User: The target is a cyclic nucleotide-binding domain-containing protein from Ignavibacteria bacterium.

Target sequence: MKEENNNIQVRSSLWSNIFKAESDEQKILDLLRKFPAFADLKKRELKMIRKIVHVREYLPNEIIFYEGDPGVSMFIIESGKVEISHTFKSGIKQELALLFAGDFMGEFSAIVEGFRTATATALTNTRLLIIFRPDLLELINREPSLGVKILLGFSKIFVEKLRNLNRDYLNLYELLHIEKQIEK

Starting minibinder: SRLRREIEFLLSILEKAAEAIRSGEDPSDLIALLRKFIKFVEVIIKGSPNLSEAFEEFVETFEKIRRRRQ

Co-folded model of the target and the binder:
């Protein structure tokens, strides 16, 4: 009786795991489509993105990346809470943002080389989708029509971030009025 | 203000890129342009000292694409 019950439990557990895996897959695809750069992709194109997505879980107080680290990936938050923070030279830590399910971070690192400008910390059990720049750039080059759609989507995200910054972007004005450009 | 006008200019460039995609323009040229555009915007947001260089690279890429179309 115990052995038959164990066999039944194992078979039931296998079906439950298969069904859960399909549900998790659909949840990942749905989350990817919510990311503005992927919103208008065909289903086939979204599945190509999915193939380069990694999923990782973080424990409370686990550091996701430190300020000053090389930026090699972007993240989309599937569940949990992430703190974005900066530490001044004085040692004072300032919280810059709290991010939740559906939010994203490090999106410039998906396209452009650079260093992290803040520290990201999981505050709760947190599940992240991760896209590494080398994988995304390889996909963009291999699938150019998809690549243009992706890059246009990222461009719109970044211009919207610029629009949301405060009015002290007078430096943009000065640089766009490069009346004194150095001629070569 | 003036920052708003500069952002509208950047958005108009993205609209032209979207139109070029629909008209079947060569994706490789658009990829190069959009990567330079993204770098330029990132430099603006971070206040990097490389801002003039990033702008010049974007302009050079844009003019190269324009000359090819003529």
């Amino acid at each position: 009786m115990k052995e038959e019950n164990n066999n039944i439990q194992v078979r039931s557990s296998l079906w439950s795991n298969i069904f859960k895996a399909e549900s998790d897959e659909q949840k990942i695809l749905d989350l990817l489509r919510k990311f503005p750069a992927f919103a208008d992709l065909k289903k086939r194109e979204l599945k190509m993105i999915r193939k380069i997505v990694h999923v990782r879980e973080y424990l409370p107080n686990e550091i996701i990346f430190y300020e000053g680290d090389p930026g090699v990936s972007m993240f989309i938050i599937e569940s949990g809470k992430v703190e974005i923070s900066h530490t001044f030279k004085s040692g004072i830590k300032q919280e810059l943002a709290l991010l939740f399910a559906g939010d994203f971070m490090g999106e410039f690192s998906a396209i452009v080389e650079g260093f992290r400008t803040a520290t990201a910390t999981a505050l709760t059990n947190t599940r992240l989708l991760i896209i590494f720049r080398p994988d995304l750039l390889e996909l963009i080059n291999r699938e150019p029509s998809l690549g243009v759609k992706i890059l246009l989507g990222f461009s719109k995200i970044f211009v919207e971030k610029l629009r949301n910054l405060n009015r002290d972007y007078l430096n943009l004005y000065e640089l766009l009025h490069i009346e004194k450009q150095i001629e070569k | 203000s003036r920052l708003r006008r500069e952002i509208e200019f950047l958005l108009s460039i993205l609209e032209k890129a979207a139109e070029a995609i629909r008209s079947g323009e060569d994706p490789s040229d658009l990829i190069a342009l959009l990567r330079k555009f993204i770098k330029f915007v990132e430099v603006i947001i971070k206040g990097s000292p490389n801002l003039s260089e990033a702008f010049e690279e974007f302009v050079e890429t844009f003019e190269k694409i324009r000359r090819r179309r003529q």

Reply: All structures and mutation effects here are inferred from computer predictions rather than measured.

User: The first mutant changes the binder's Glu8 to Ile, Arg35 to Leu, Phe37 to Tyr and Phe40 to Tyr. Glu8 forms a salt bridge with the target's Arg163, Arg35 lies against its Leu137 and Leu151, and Phe37 against its Ser155 and Val159. Phe40 has no stable partner. Is this predicted to harm or help the complex?

Reply: To harm it greatly. The mutant cannot be placed reliably on the target. Losing the salt bridge or burying a hydroxyl at binder position 37 could be responsible, but the effects cannot be separated.

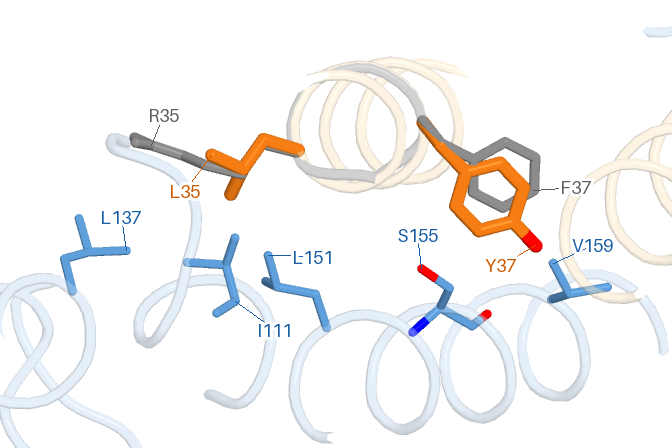
Arg35 to Leu and Phe37 to Tyr, overlaid on the earlier pose near target Leu137, Leu151, Ser155 and Val159, with old side chains gray, new ones orange and target residues blue. These views use one predicted model apiece and draw its polar contacts as dashes; the discussion ignores those that don't recur across predictions.

User: Next are Leu3 to Ile, Leu30 to Asp and Ile45 to Leu. On the target, Leu3 meets Leu172, Leu30 meets Val148, and Ile45 nestles among Phe108, Lys161, Leu162 and Leu165. Where does this mutant stand against the starting design?

Reply: Far behind in the prediction, with no dependable binding position. Aspartate puts a charge against a hydrophobic valine, which is usually costly, though the other mutations may matter too.

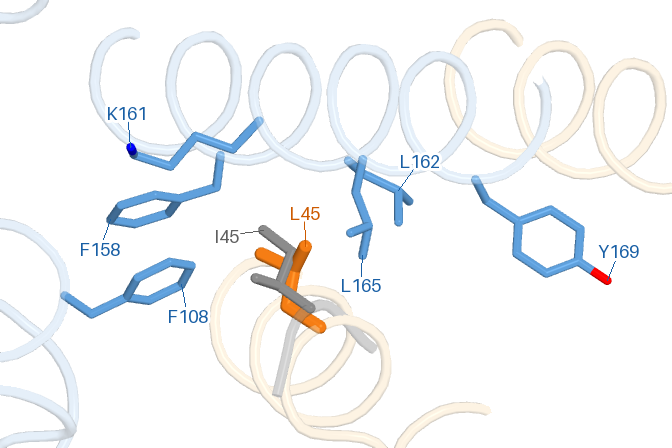
Ile45 to Leu beside target Phe108, Lys161, Leu162 and Leu165.

User: Take Ile7 to Val, Leu11 to Trp, Leu14 to Lys and Phe37 to Leu. Ile7 touches target Leu162, Leu11 touches Val159, Leu14 grazes Leu152, and Phe37 covers Ser155 and Val159. Which way would binding move?

Reply: Sharply downward, as modelled, and the pose becomes uncertain. Added bulk, a new charge and two smaller side chains all face one target helix, so several things may spoil the fit.

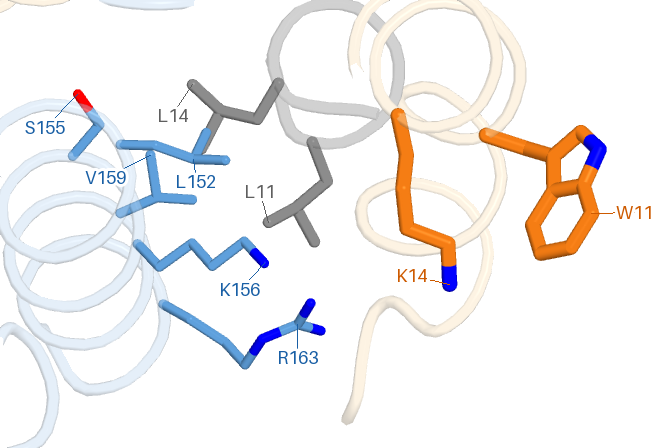
Leu11 to Trp and Leu14 to Lys, overlaid on the earlier pose near target Leu152, Val159 and Arg163.

User: What do Arg35 to Ile, Phe37 to Leu and Ile38 to His do to the strength of the complex? The first two have the partners already described, and Ile38 sits among target Ile111, Leu151, Ser155 and Phe158.

Reply: They are predicted to weaken it severely, leaving no trustworthy arrangement. Polar histidine seems ill suited to that largely hydrophobic pocket, although it is not tested alone.

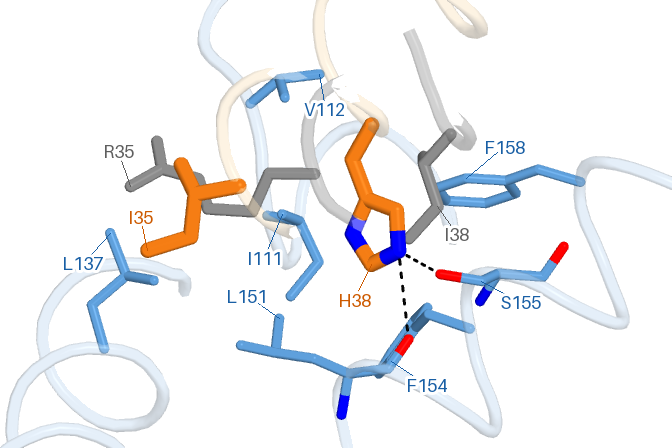
Ile38 to His and Arg35 to Ile near target Ile111, Leu137, Leu151 and Phe158.

User: Tell me whether Leu10 to Asn, Leu14 to Tyr and Ile45 to Val affect binding. Leu10 makes no lasting contact, Leu14 brushes target Leu152, and Ile45 occupies the site by Phe108 and Leu162.

Reply: They seem to: predicted binding weakens greatly, and no clear pose emerges. Valine may underfill the site, while asparagine, a poor helix former, may unsettle the binder's first helix.

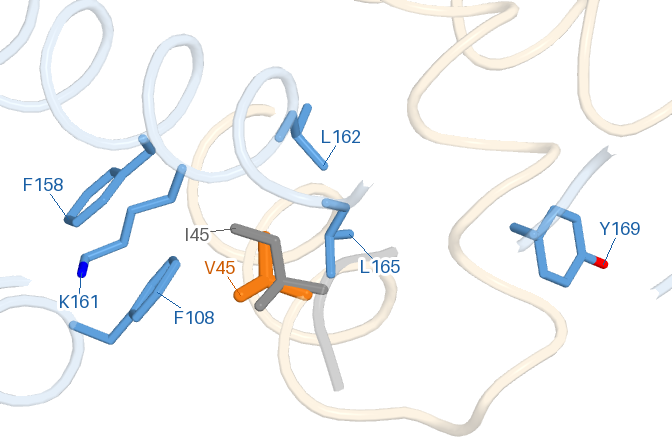
Ile45 to Val near target Phe108, Phe158, Leu162 and Leu165.

User: Now Leu3 to Met, Phe55 to Lys and Phe62 to Tyr. Leu3 rests on target Leu172 and Phe55 on Ile178, while Phe62 has no regular partner. Harmful or helpful?

Reply: Helpful, by prediction, and this becomes the working design. Met3 lies against target Asn166, while Lys55 and Tyr62 make no persistent contact. Flexible methionine may fit better, or a more polar third helix may favor this arrangement. No single mutation can take the credit.

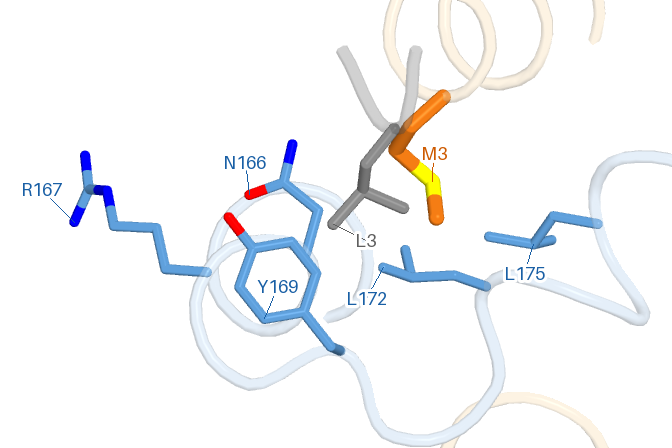
Leu3 to Met near target Asn166 and Leu172.

User: Consider Leu14 to Val, Phe40 to Val, Ile45 to Ala and Leu51 to His. Leu14 now touches target Leu152, Ser155, Lys156 and Val159, and Ile45 keeps its partners. Phe40 and Leu51 have none that last. Where does this stand against the working design?

Reply: Far behind in predicted binding, without a credible pose. Every mutation removes hydrophobic bulk, plausibly leaving gaps at the interface and within the binder.

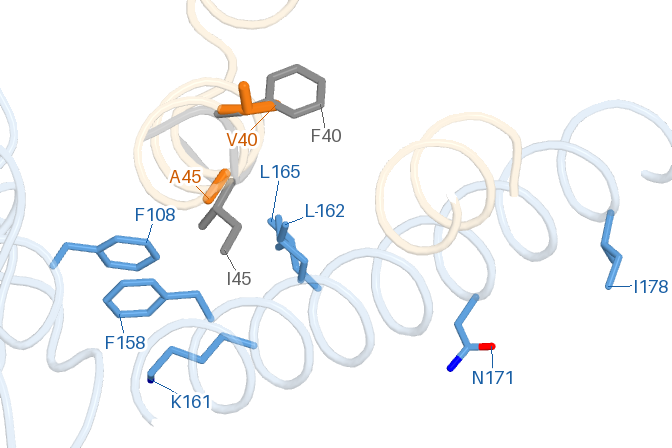
Ile45 to Ala and Phe40 to Val, with target Phe108, Phe158, Leu162 and Leu165.

User: In what direction, if any, would Leu51 to Glu alone move binding? This third-helix leucine has no consistent contact with the target.

Reply: Steeply downward in the prediction, with no reliable placement. Interface contacts don't explain this. The leucine may support the binder's fold, or glutamate may be repelled by the target's Glu174.

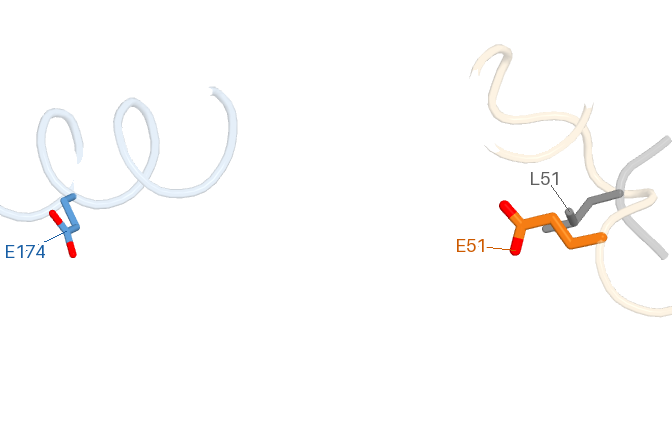
Leu51 to Glu with target Glu174.

User: What does Ile45 to Leu do by itself? The isoleucine touches target Phe108, Lys161, Leu162 and Leu165.

Reply: It greatly weakens the modelled complex. Leucine reaches the same partners, so their identity doesn't explain the loss. Isoleucine's branching and size may fit particularly well, which would agree with the poor showing of the valine and alanine mutants.

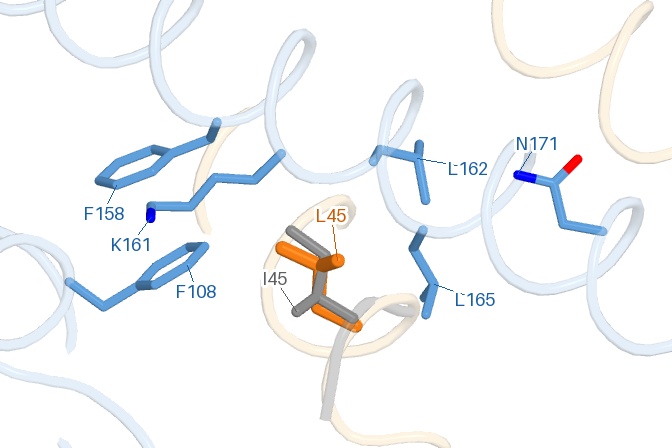
Ile45 to Leu among target Phe108, Lys161, Leu162 and Leu165.

User: Tell me whether Arg35 to Leu alone affects binding. The arginine lies along target Leu137 and Leu151.

Reply: It seems to: predicted binding improves, and the working design takes on this mutation. Leu35 keeps only Leu151, but a neutral, helix-friendly side chain probably suits this greasy patch better than a charged one. The first mutant also carries it, so that loss likely comes from the accompanying mutations.

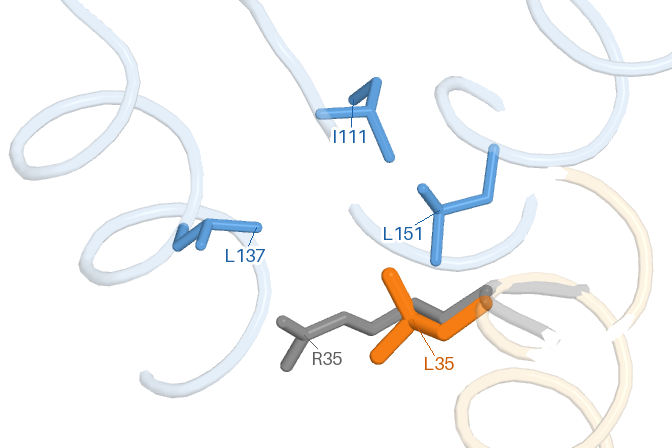
Arg35 to Leu near target Ile111, Leu137 and Leu151.

User: Is Ile31 to Val harmful or helpful? Ile31, in the second helix, meets target Ile140, Pro144, Val148 and Leu151.

Reply: Very harmful here, according to the prediction. Val31 trades Val148 for Gly147, and target Val148 loses binder Pro27 while gaining Leu34. The shorter side chain may shift the packing in a way this particular design tolerates poorly.

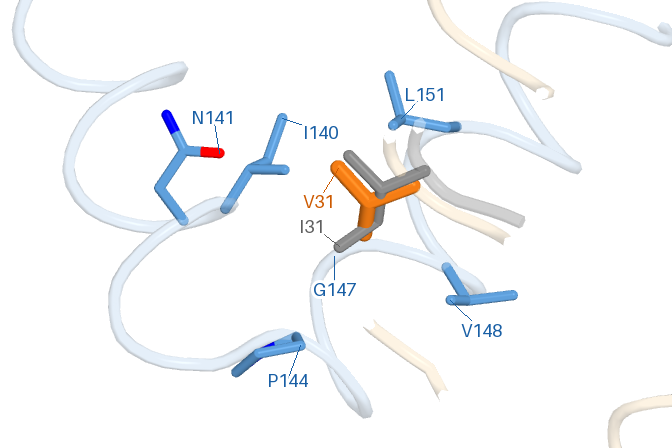
Ile31 to Val near target Ile140, Pro144, Gly147, Val148 and Leu151.

User: How does a mutant with Leu11 to Glu, Ser28 to Arg and Arg66 to Lys compare? Leu11 touches target Val159, and the other two lack stable partners.

Reply: It is predicted to be about level with the working design, which stays unchanged. Glu11 retains Val159 and forms a salt bridge with target Arg163, Arg28 reaches Pro144, and binder Ile31 adds Gly147. The charge pair may merely repay the loss of leucine's hydrophobic surface.

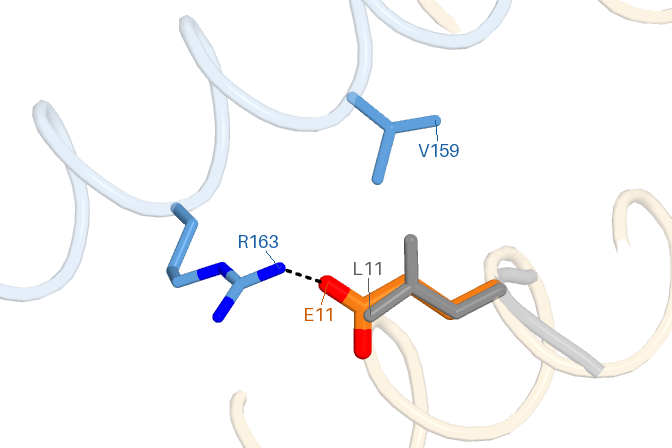
Leu11 to Glu beside target Val159 and Arg163.

User: Combine Leu11 to Glu with Ile21 to Phe, Glu42 to Val and Val43 to Ala. On the target, Leu11 touches Val159, Ile21 touches Val148 and Leu152, and Glu42 touches Phe108 and Val112. Val43 has no firm contact. Which way does binding move?

Reply: Upward in the prediction, and all four enter the working design. Glu11 again pairs with Arg163, Phe21 spreads over Ser145, Val148 and Lys149, and Val42 adds Phe158 to its partners. Nearby, binder Val41 gains Val159 and Ile45 gains Phe158, though Leu14, Pro27 and Lys39 lose some contact. Removing a charge from the hydrophobic patch and adding a broad ring are plausible benefits, but neither is isolated.

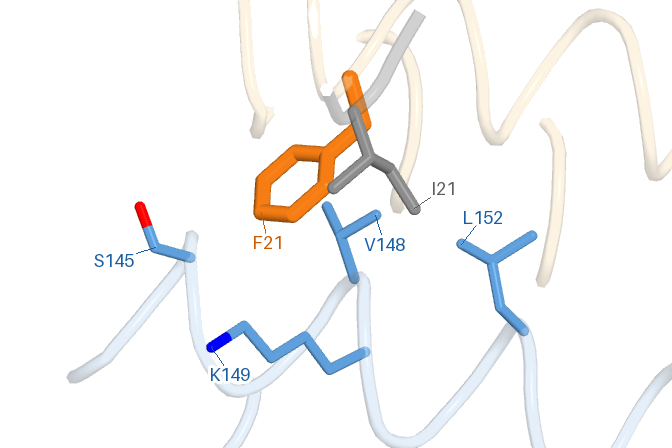
Ile21 to Phe near target Ser145, Val148, Lys149 and Leu152.

User: What do Arg4 to Met, Leu10 to Phe, Leu14 to Met and Ala17 to Thr do to the complex? Arg4 skims target Asn166, Leu10 skims Val159 and Leu162, and Ala17 skims Leu152. Leu14 rests on Ser155 and Lys156.

Reply: Nothing notable to its predicted strength, so they are not kept. Phe10 and Thr17 settle more firmly on those partners, Met14 adds Val159, and Met4 remains marginal. Binder Glu11 loses Val159, so the first helix may be redistributing its packing without improving it.

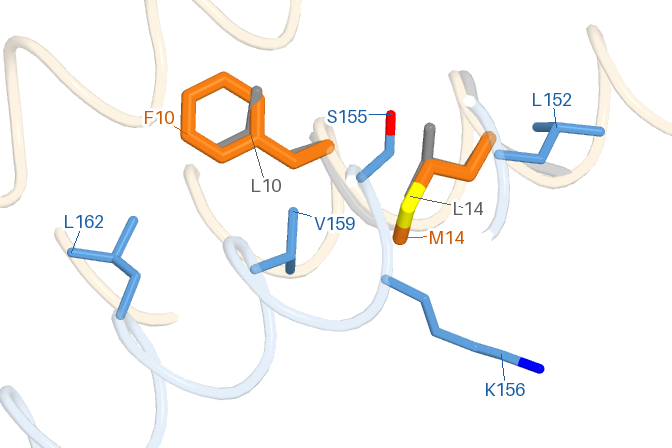
Leu14 to Met and Leu10 to Phe near target Ser155, Lys156, Val159 and Leu162.

User: Tell me whether Ala18 to Ser affects binding. The alanine sits against target Leu152.

Reply: It doesn't appear to in the prediction, and alanine stays. Ser18 only grazes Leu152 and Lys156. Serine is probably small enough to be accommodated, with little to gain from its hydroxyl.

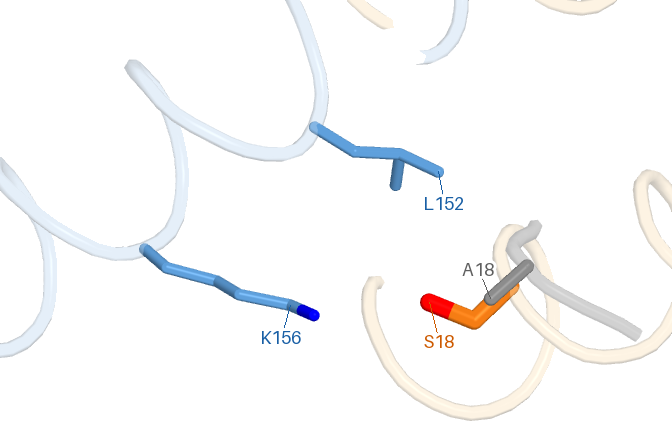
Ala18 to Ser near target Leu152 and Lys156.

User: Are Glu11 to Leu, Leu14 to Phe and Ile38 to Leu harmful or helpful? Glu11 engages target Val159 and Arg163, Leu14 meets Ser155 and Lys156, and Ile38 fills the pocket of Ile111, Leu151, Ser155 and Phe158.

Reply: Strongly harmful, as computed. Leu11 touches the same residues without the salt bridge, Phe14 keeps its partners, and Leu38 adds Phe154. Binder Met3, Ile7 and Val41 lose contact with Asn166, Arg163 and Val159, respectively. Earlier working designs manage with Leu11, so altered shape at 14 or 38 seems the likelier cause.

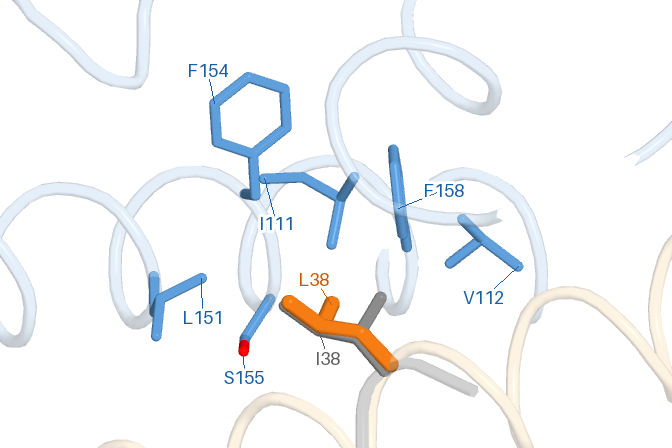
Ile38 to Leu among target Ile111, Leu151, Phe154, Ser155 and Phe158.

User: Where does Ser23 to Asn with Ile31 to Val and Ile44 to Leu stand? Ser23 has no settled partner, Ile31 still meets target Ile140, Pro144, Val148 and Leu151, and Ile44 touches Leu162.

Reply: Level with the working design in the prediction, and it is not adopted. Asn23 stays clear of the target, Leu44 keeps Leu162, and Val31 again swaps Val148 for Gly147. The earlier penalty is absent, perhaps because Phe21 now supports this end of the interface, or because the accompanying mutations compensate.

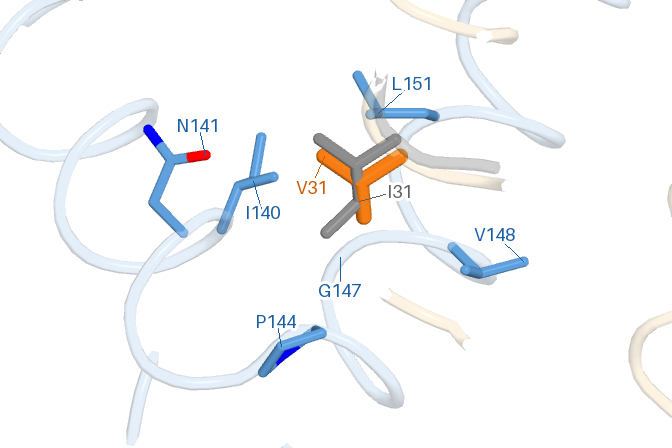
Ile31 to Val with target Ile140, Pro144, Gly147 and Val148.

User: Which way would Ile31 to Val, Lys46 to Phe and Arg66 to Lys move binding? Ile31 has those same partners, Lys46 touches target Phe108, and Arg66 has no enduring contact.

Reply: Predicted binding stays put, as does the working design. Val31 shifts as before, Phe46 touches Phe108 and Thr117, and Lys66 remains unengaged. Valine is tolerated with different companions, which suggests that its cost depends on the surrounding design.

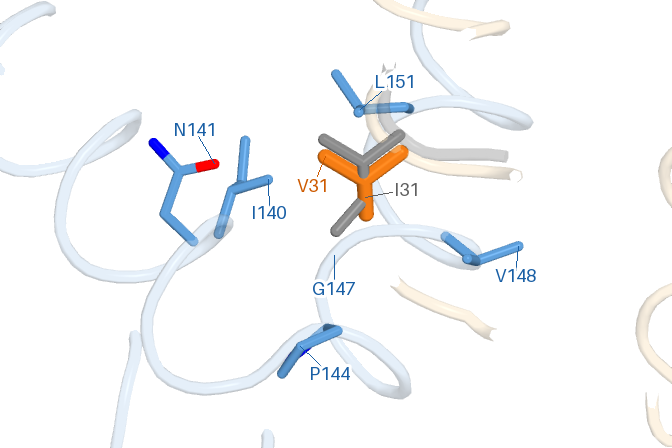
Ile31 to Val beside target Pro144, Gly147, Val148 and Leu151.

User: Which design is best overall?

Reply: The one carrying Leu3 to Met, Leu11 to Glu, Ile21 to Phe, Arg35 to Leu, Glu42 to Val, Val43 to Ala, Phe55 to Lys and Phe62 to Tyr. It is predicted to bind far better than the starting design, with a confidently modelled interface.

Its sequence: SRMRREIEFLESILEKAAEAFRSGEDPSDLIALLLKFIKFVVAIIKGSPNLSEAKEEFVETYEKIRRRRQ

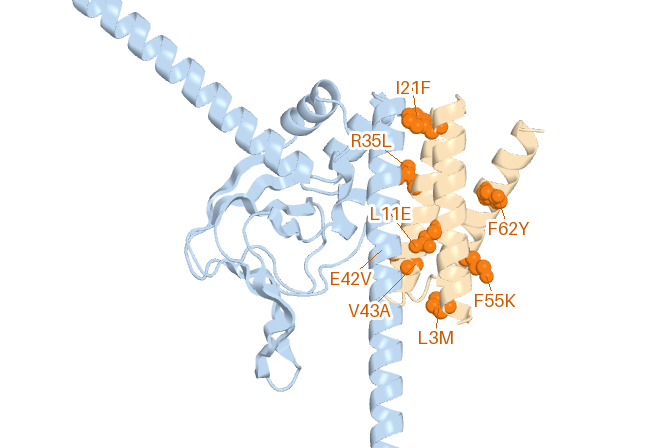
The whole final complex, with the target pale blue, the binder pale orange and side chains that differ from the start as orange spheres.

User: What does this target want from a binder?

Reply: The predictions favor a closely fitted hydrophobic face on the binder's second helix. Ile31, Leu34 and Leu35 gather around target Leu151, while Ile38, Val41, Val42 and Ile45 surround Phe158, and Phe37 covers Ser155 and Val159. The clearest evidence supports isoleucine at 45 and leucine over arginine at 35. Isoleucine is also the safer choice at 31 and 38.

On the first helix, they favor Met3 by target Asn166, Glu11 by Arg163 and Phe21 over Val148, though these gains, like that with Val42, come only in combinations. Leucine or methionine suits 14, and alanine or serine suits 18.

They argue against polar or charged residues at 30 and 38, shrinking or reshaping Ile45, and glutamate at 51, even though that position lacks a lasting target contact. Extra contacts alone do not reliably improve predicted binding, and the shape of each side chain appears to matter as well as its hydrophobicity.